User: The target is a PepSY domain-containing protein from Alcanivoracaceae.

Target sequence: MGALSMPMAQADISVEDLHGVLERSAEYGFTYYKDIEIDDDGSAEIEGWLAGNAMAKVTFSAQGAVVEERTRGERERKHSMQQSDVRAAVQAAAGEGLTRVDDVQINRKNVIEVEGQTADGKDIDVRVQLGSFDIVKVDKDD

Starting binder: SFRRRRRGFRGEFLERLEDFLDELEDEFDDFIEDFDPGVRREFRRAFKRLREILLYLFYRFFNA

Here is the predicted structure of the unmutated complex.
């Protein structure tokens, strides 16, 4: 399996992968997001809200199939992101050198954390203020 | 489906447990705030896995 020679092109396609993840999650029914985790195999775990504020946690395979799903019941959308907020935060993080997205989440201070890697494979965390999308903090390994 | 048949009793308990674990996760996030990139991610992911394990065990307990 030459794909297990992992250094090929897969390290460079984080933004396009996220677009697909967001599209699939919206088709599933997510309207607001709490946490998006993307694994190296391309699977995505999303926690967020469906219509009517029903909170859900769903895992999509790399091929876009739902492989696990759970509803948590109705909860307030405290500290949540719309799809446009996720896209804006990732764009801001890309401006700081992030090329691969591992996690996007919002914390209880309404700060969106975009975690991933730079083009040269270094870990980077970019924290972005919900609303203004100003950079709050950038942490880069090395 | 069997979770839905008994949701009134244990669904409420599991929701309360998960809400508590969410609050604990917020505190844990503050604790690791200054950890290096990568290290923070690994600790956060480990906490999420621990949370999933705890929820699963309580789910099994109520279905046993």
């Amino acid at each position: 399996m030459g794909a297990l020679s992992m250094p090929m092109a897969q390290a460079d396609i984080s933004v396009e992968d996220l677009h697909g993840v967001l599209e699939r999650s919206a088709e599933y029914g997510f309207t607001y997001y709490k946490d998006i985790e993307i694994d190296d195999d391309g699977s995505a775990e999303i926690e967020g809200w469906l219509a009517g504020n029903a909170m859900a946690k769903v895992t999509f395979s790399a091929q876009g199939a739902v492989v696990e799903e759970r509803t948590r019941g109705e909860r307030e959308r405290k500290h949540s992101m719309q799809q446009s907020d996720v896209r804006a935060a990732v764009q801001a993080a890309a401006g700081e050198g992030l090329t691969r997205v591992d996690d996007v989440q919002i914390n209880r201070k309404n700060v969106i954390e975009v975690e991933g890697q730079t083009a040269d494979g270094k870990d980077i965390d970019v924290r972005v203020q919900l609303g203004s999308f100003d950079i709050v903090k950038v942490d880069k390994d090395d | 489906s069997f979770r839905r048949r008994r949701r009134g009793f244990r669904g409420e308990f599991l929701e309360r447990l998960e809400d508590f674990l969410d609050e604990l996760e917020d505190e844990f996030d503050d604790f690791i705030e200054d950890f290096d990139p990568g290290v923070r991610r690994e600790f956060r992911r480990a906490f999420k896995r621990l949370r999933e394990i705890l929820l699963y065990l309580f789910y099994r307990f109520f279905n046993a």

Reply: All structures and binding effects here are computed, not measured.

User: The first trial changes the binder's Gly38 to Phe, Arg41 to Ala and Arg45 to Tyr. On the target, Arg41 pairs with Asp102 and Asp123, and Arg45 with Glu37 and Asp103. Would this give me a better binder?

Reply: No, a worse one is predicted. The new side chains only graze the target, so losing salt bridges to its acidic strands probably costs predicted binding.

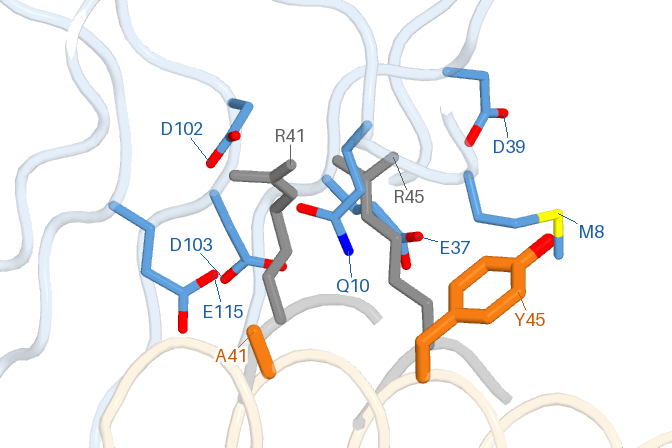
Arg45 to Tyr and Arg41 to Ala near Glu37, Asp102 and Asp103, with old side chains gray, new ones orange and target residues blue. The close-ups each come from a single predicted structure, whose polar contacts are dashed; only those that persist from model to model count as bonds in the text.

User: Is Asp26 to Ile with Arg44 to Glu an improvement on the incumbent, still the starting binder? Asp26 rests against the target's Arg108, and Arg44 bridges its Glu113 and Glu115.

Reply: No, a large predicted step backward. No reliable binding arrangement emerges, plausibly because Glu44 repels those glutamates.

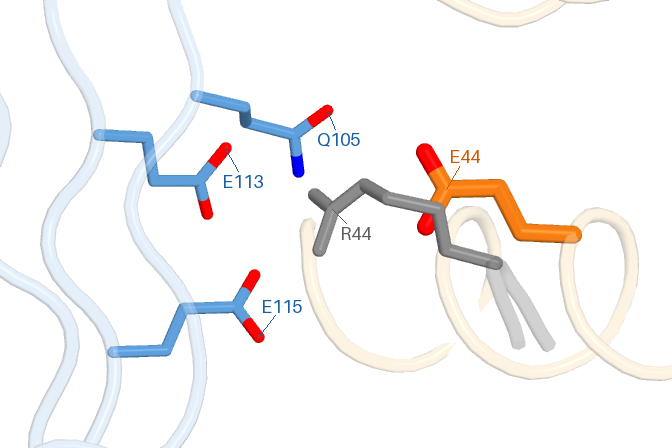
Arg44 to Glu beside Gln105, Glu113 and Glu115.

User: Would Asp26 to Glu, Pro37 to Lys and Arg44 to Gln be a step backward? Pro37 lies against the target's Asp123 and Asp139.

Reply: Yes, predicted binding worsens. Glu26 and Lys37 gain salt bridges to the target's Lys34 and Asp141, but these apparently cannot offset neutral Gln44 losing the glutamate pair.

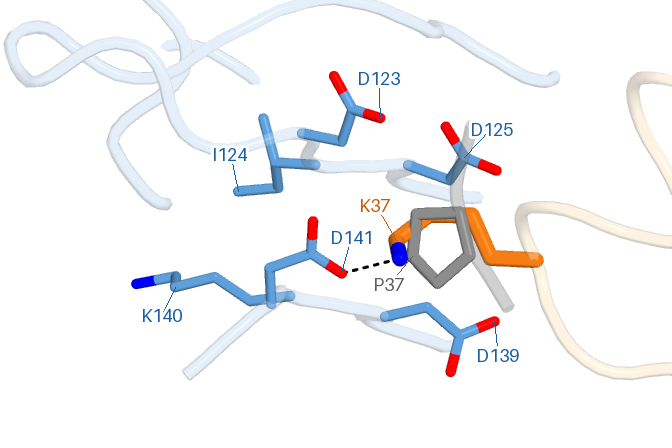
Pro37 to Lys near Asp123, Asp139 and Asp141.

User: Are Glu18 to Gln, Asp22 to Trp, Arg41 to Lys and Arg45 to Tyr expected to keep, gain or lose binding? Glu18 and Asp22 both pair with the target's Arg72, Glu18 also with Arg70.

Reply: They are expected to lose binding. The binder sits differently, with Trp22 against the target's Met55, Lys57 and Arg72. That packing seemingly cannot repay salt bridges lost on both helices.

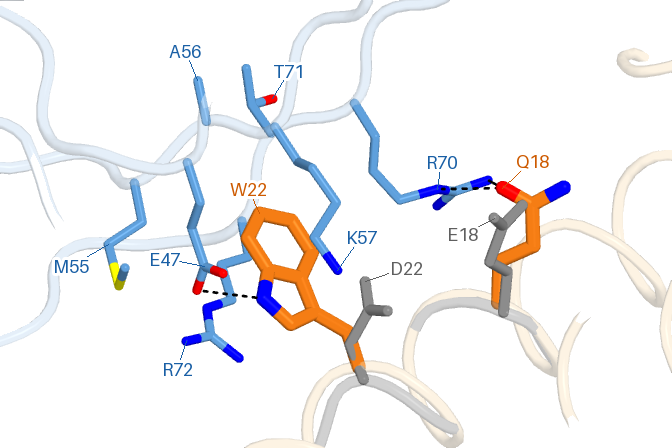
Asp22 to Trp and Glu18 to Gln near Met55, Arg70 and Arg72, with the old binder overlaid on the new pose.

User: Is the target predicted to be bound less tightly after Glu15 to Gln, Arg41 to Asn, Arg44 to Gln and Glu52 to Arg? Glu15 grazes the target's Arg72, and Glu52 pairs with its Lys57.

Reply: Yes, far less tightly in the prediction, with no dependable placement. Neutralizing both arginines while putting a positive charge beside Lys57 probably spoils the charge match.

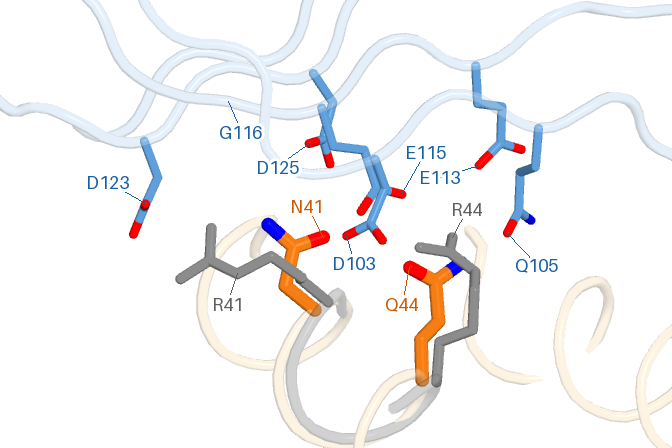
Arg41 to Asn and Arg44 to Gln near Glu113, Glu115 and Asp123, overlaid on the earlier pose.

User: Would Glu15 to Asp, Glu27 to Asp and Arg44 to Lys give me a better binder? Glu27 pairs with the target's Arg108.

Reply: Yes, a better one is predicted, and it becomes the incumbent. Asp27 and Lys44 preserve their charges and salt bridges, while Arg41 also reaches the target's Asp125 and Ile124 backbone. That may help, but no replacement is isolated.

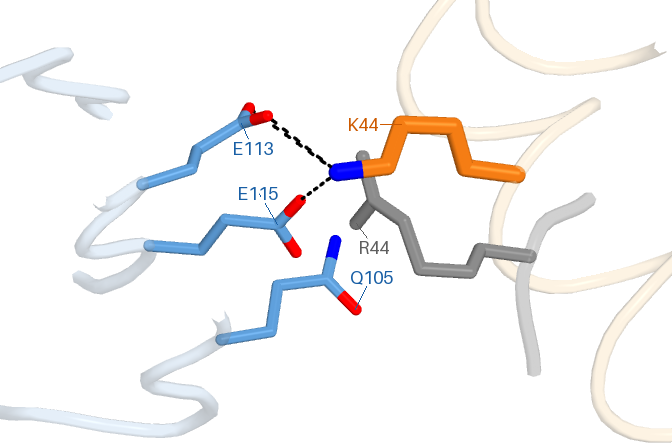
Arg44 to Lys beside Gln105, Glu113 and Glu115.

User: Is Glu18 to Lys with Pro37 to Asn an improvement? Glu18 bridges the target's Arg70 and Arg72, and Pro37 touches its Asp139.

Reply: No, a large predicted step backward, without a convincing complex. Lys18 probably meets repulsion from those arginines.

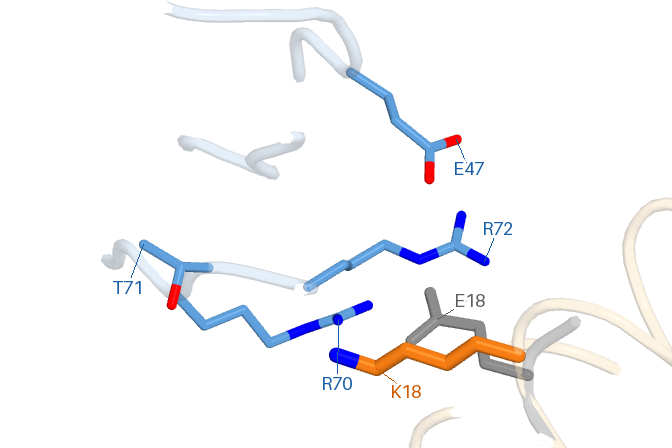
Glu18 to Lys near Arg70 and Arg72, overlaid on the earlier pose.

User: Would Glu23 to Trp, Asp27 to Arg and Lys48 to Met be a step backward? Glu23 brushes the target's Arg108, Asp27 pairs with it, and Lys48 bridges its Asp35 and Asp103.

Reply: Yes, predicted binding worsens greatly, and the binder's position becomes uncertain. Arg27 would face a like charge, and methionine cannot form salt bridges.

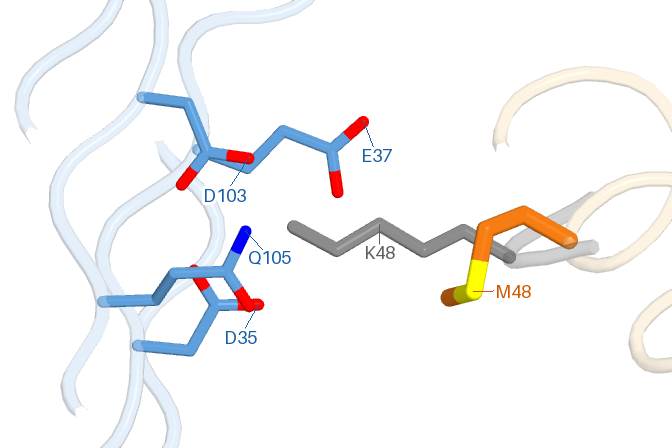
Lys48 to Met near Asp35, Glu37 and Asp103.

User: Are Arg10 to Glu, Arg41 to Leu and Glu52 to Gly expected to keep, gain or lose binding? Arg10 has no lasting contact, Arg41 bridges the target's Asp102 and Asp125, and Glu52 its Lys57.

Reply: They are expected to lose binding. The binder shifts, Leu41 merely rests on Asp125, and Gly52 loses contact. Leucine seems a poor fit among carboxylates.

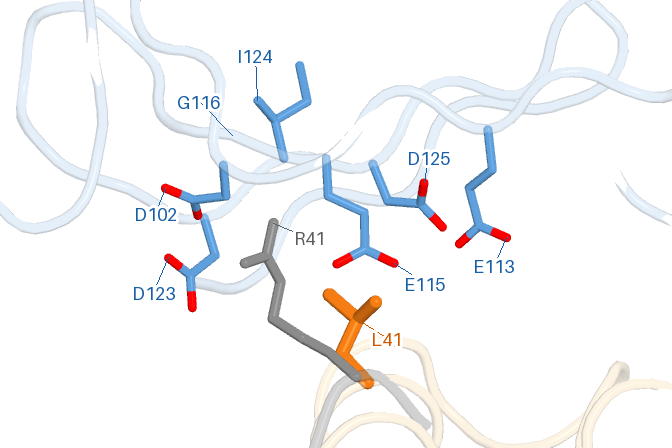
Arg41 to Leu near Asp102, Asp123 and Asp125.

User: Will modelled binding be less tight after Arg4 to Met, Arg10 to Ala, Glu18 to Ala and Asp19 to Lys? Neither arginine holds the target, while the acids pair with its Arg70, Arg72 and Arg75.

Reply: Yes, it is predicted to loosen. Ala18 hardly reaches the target and Lys19 lies against Arg75, suggesting this basic patch needs acidic partners.

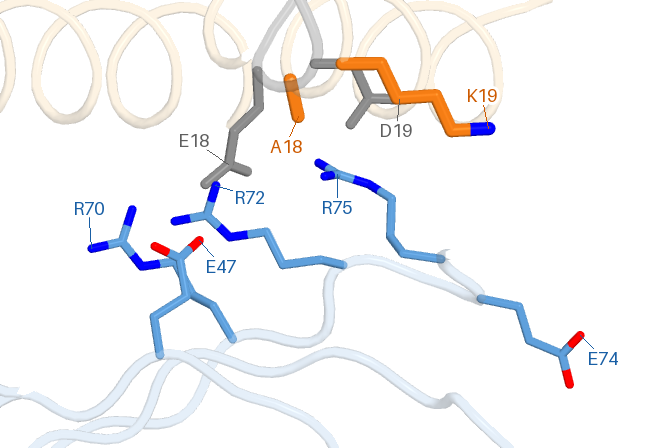
Glu18 to Ala and Asp19 to Lys near Arg70, Arg72 and Arg75.

User: Would Arg6 to Met, Glu33 to Tyr, Lys44 to Tyr and Lys48 to Asn give me a better binder? Arg6 is free, Glu33 pairs with the target's Lys109, and both lysines bridge target acids.

Reply: No, a far worse one is predicted, with no trustworthy arrangement. Removing so many charge pairs together is the likely cause.

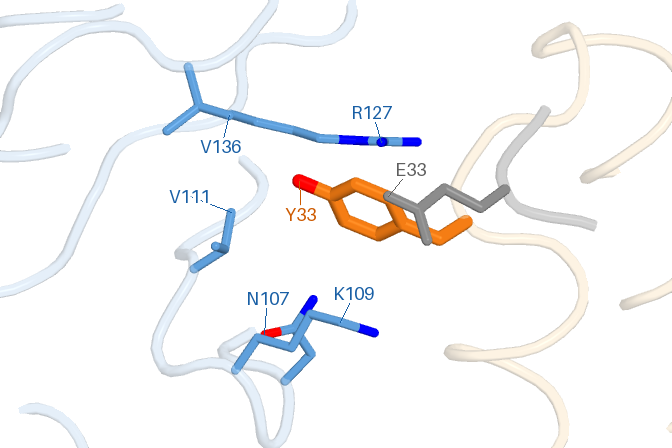
Glu33 to Tyr near Lys109 and Arg127.

User: Is Asp29 to Phe with Pro37 to Ile an improvement? Asp29 has no stable partner, and Pro37 touches the target's Asp139.

Reply: Yes, a predicted improvement and the new incumbent. The binder shifts, and Ile37 covers the target's Asp123 to Asp125, Asp139 and Asp141, while Phe29 skims Gln105. The binder's Glu33 and Asp34 regain bridges to Arg127 and Lys137. Broader packing may explain the gain, though the replacements are not separated.

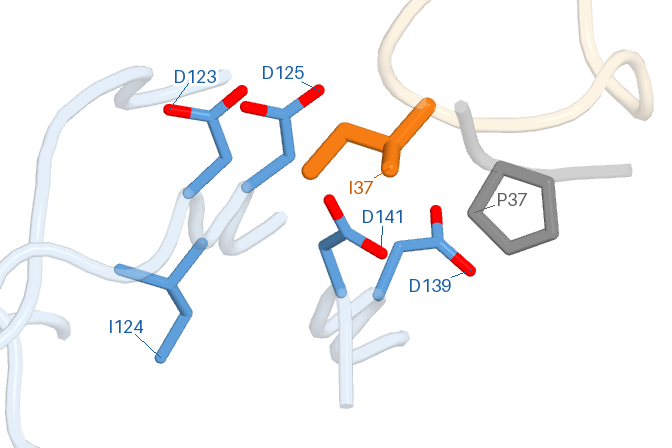
Pro37 to Ile near Asp123, Ile124, Asp125, Asp139 and Asp141.

User: Would Arg40 to Tyr, Arg41 to Ala and Lys48 to Arg be a step backward? All bridge target acids, Arg40 reaching Glu113, Asp125 and Asp139.

Reply: Yes, predicted binding worsens. Arg48 still pairs with Asp35 and Asp103, but Tyr40 offers only packing and a hydrogen bond to Glu113, and Ala41 loses contact. The missing charges probably matter most.

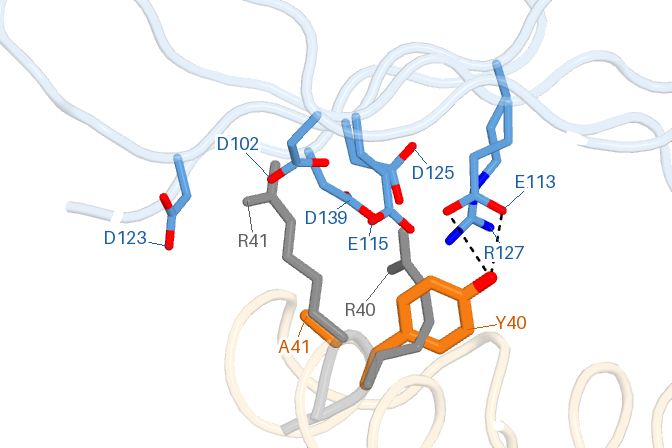
Arg40 to Tyr and Arg41 to Ala near Glu113, Asp123 and Asp125.

User: Are Glu18 to Lys, Asp30 to Gln and Arg49 to His expected to keep, gain or lose binding? Glu18 bridges the target's Arg70 and Arg72, Asp30 its Arg108, and Arg49 is free.

Reply: They are expected to lose binding. The binder shifts, and Lys18 finds the target's Glu68 but sits near Arg70, probably unfavorably. Gln30 trades a salt bridge for a hydrogen bond.

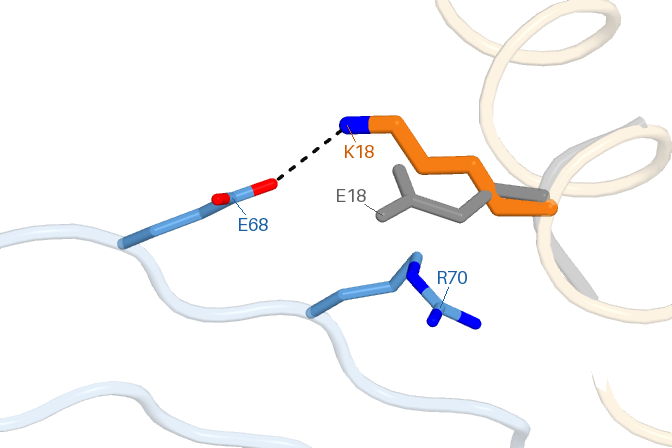
Glu18 to Lys near Glu68 and Arg70, with the old binder overlaid on the new pose.

User: Will computed binding be less tight after Glu33 to Asp, Arg40 to His and Arg41 to Tyr? Glu33 bridges the target's Lys109 and Arg127, and the arginines engage its acidic strands.

Reply: Yes, it is predicted to loosen greatly. Asp33 keeps Arg127 but nears the target's Glu113. His40 and Tyr41 touch the strands without salt bridges, apparently too little, and Ile37 loses some packing as the binder shifts.

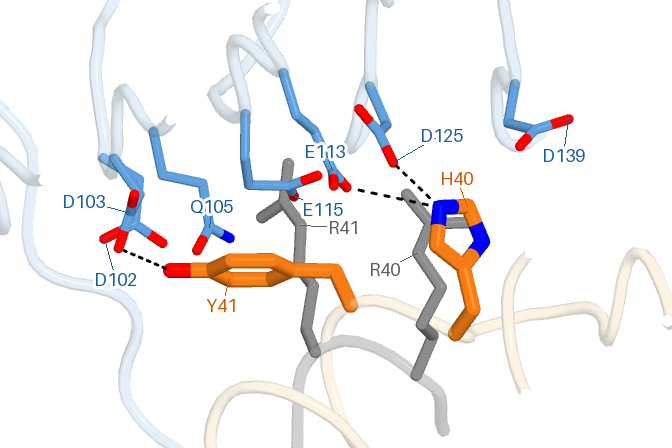
Arg41 to Tyr and Arg40 to His near Asp103, Glu115 and Asp125.

User: Would Arg4 to Leu, Phe29 to Gln, Asp30 to Ala and Lys44 to Gln give me a better binder? The first two only brush the target, Asp30 bridges its Arg108, and Lys44 its Glu113 and Glu115.

Reply: No, a worse one is predicted. Ala30 and Gln44 lose those bridges, the likeliest explanation.

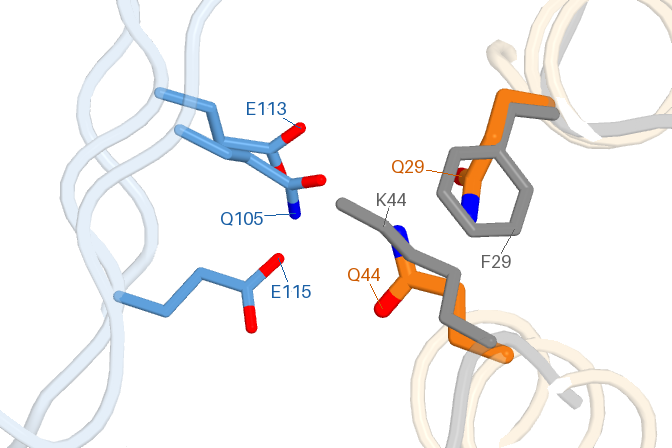
Lys44 to Gln and Phe29 to Gln near Gln105, Glu113 and Glu115.

User: Is Lys44 to Arg, Arg45 to Lys and Glu52 to Ala an improvement? Lys44 holds the glutamate pair, Arg45 now only grazes the target's Glu37, and Glu52 bridges its Lys57 and Arg70.

Reply: No, a large predicted step backward. Arg44 keeps its partners, while Lys45 and Ala52 lose contact. Losing Glu52's bridges may contribute, but the contacts hardly explain so large a drop.

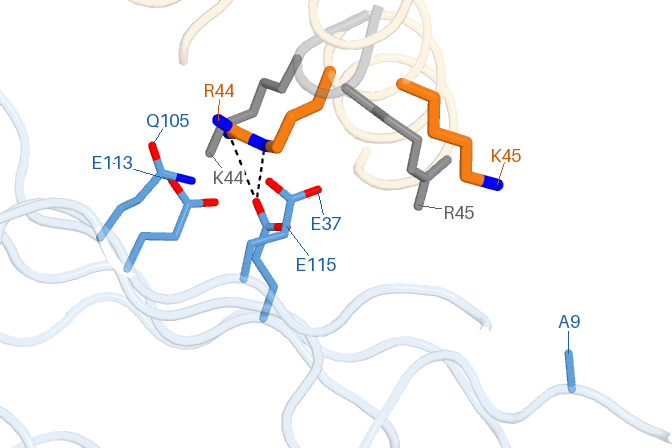
Lys44 to Arg and Arg45 to Lys near Glu37, Glu113 and Glu115.

User: Would Gly11 to Lys, Asp26 to Tyr, Asp30 to Glu and Arg49 to Ala be a step backward? Gly11 and Arg49 lack steady partners, while both aspartates contact the target's Arg108.

Reply: No, a predicted step forward, making this the incumbent. Lys11 hydrogen bonds to the target's Thr71 backbone, Tyr26 lies against its Lys34, Asn107 and Arg108, and Glu30 keeps the salt bridge. Adding contacts without sacrificing charge pairs probably helps, though the credit cannot be divided.

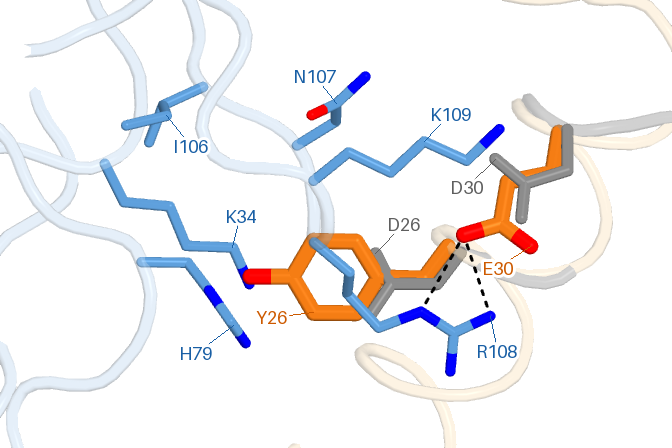
Asp26 to Tyr and Asp30 to Glu near Lys34, Asn107 and Arg108.

User: Which design is best overall?

Reply: That incumbent, with a confidently modelled interface and predicted binding far better than the start: SFRRRRRGFRKEFLDRLEDFLDELEYDFFEFIEDFDIGVRREFKRAFKALREILLYLFYRFFNA

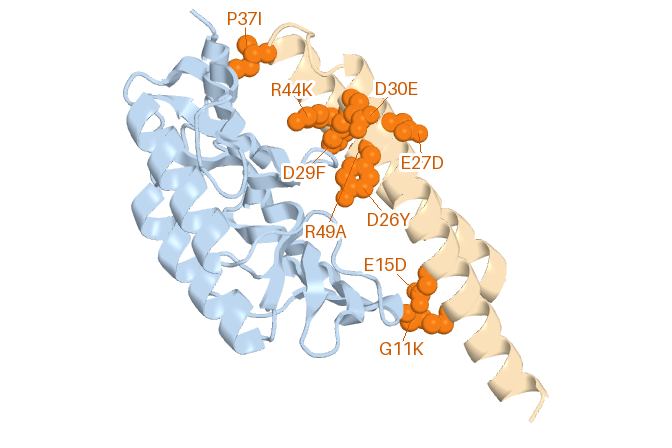
The final complex, with the target pale blue, the binder pale orange and side chains differing from the start as orange spheres.

User: What does this target want from a binder?

Reply: The predictions favor matched charges. On the binder's first helix, acids at 18, 19 and 22 meet the target's Arg70, Arg72 and Arg75, and those at 23, 27 and 30 surround Arg108. Loop acids at 33 and 34 reach Lys109, Arg127 and Lys137.

On the second helix, they favor Arg40, Arg41, Lys44 and Lys48 against the target's acidic strands, and Glu52 against its Lys57 and Arg70. Ile37 and Tyr26 add packing where no salt bridge is given up, though each arrives with other replacements.

Avoid reversing or neutralizing the paired charges, even for aromatic packing. Every trial replacing Arg41 is predicted to bind worse, including one with lysine.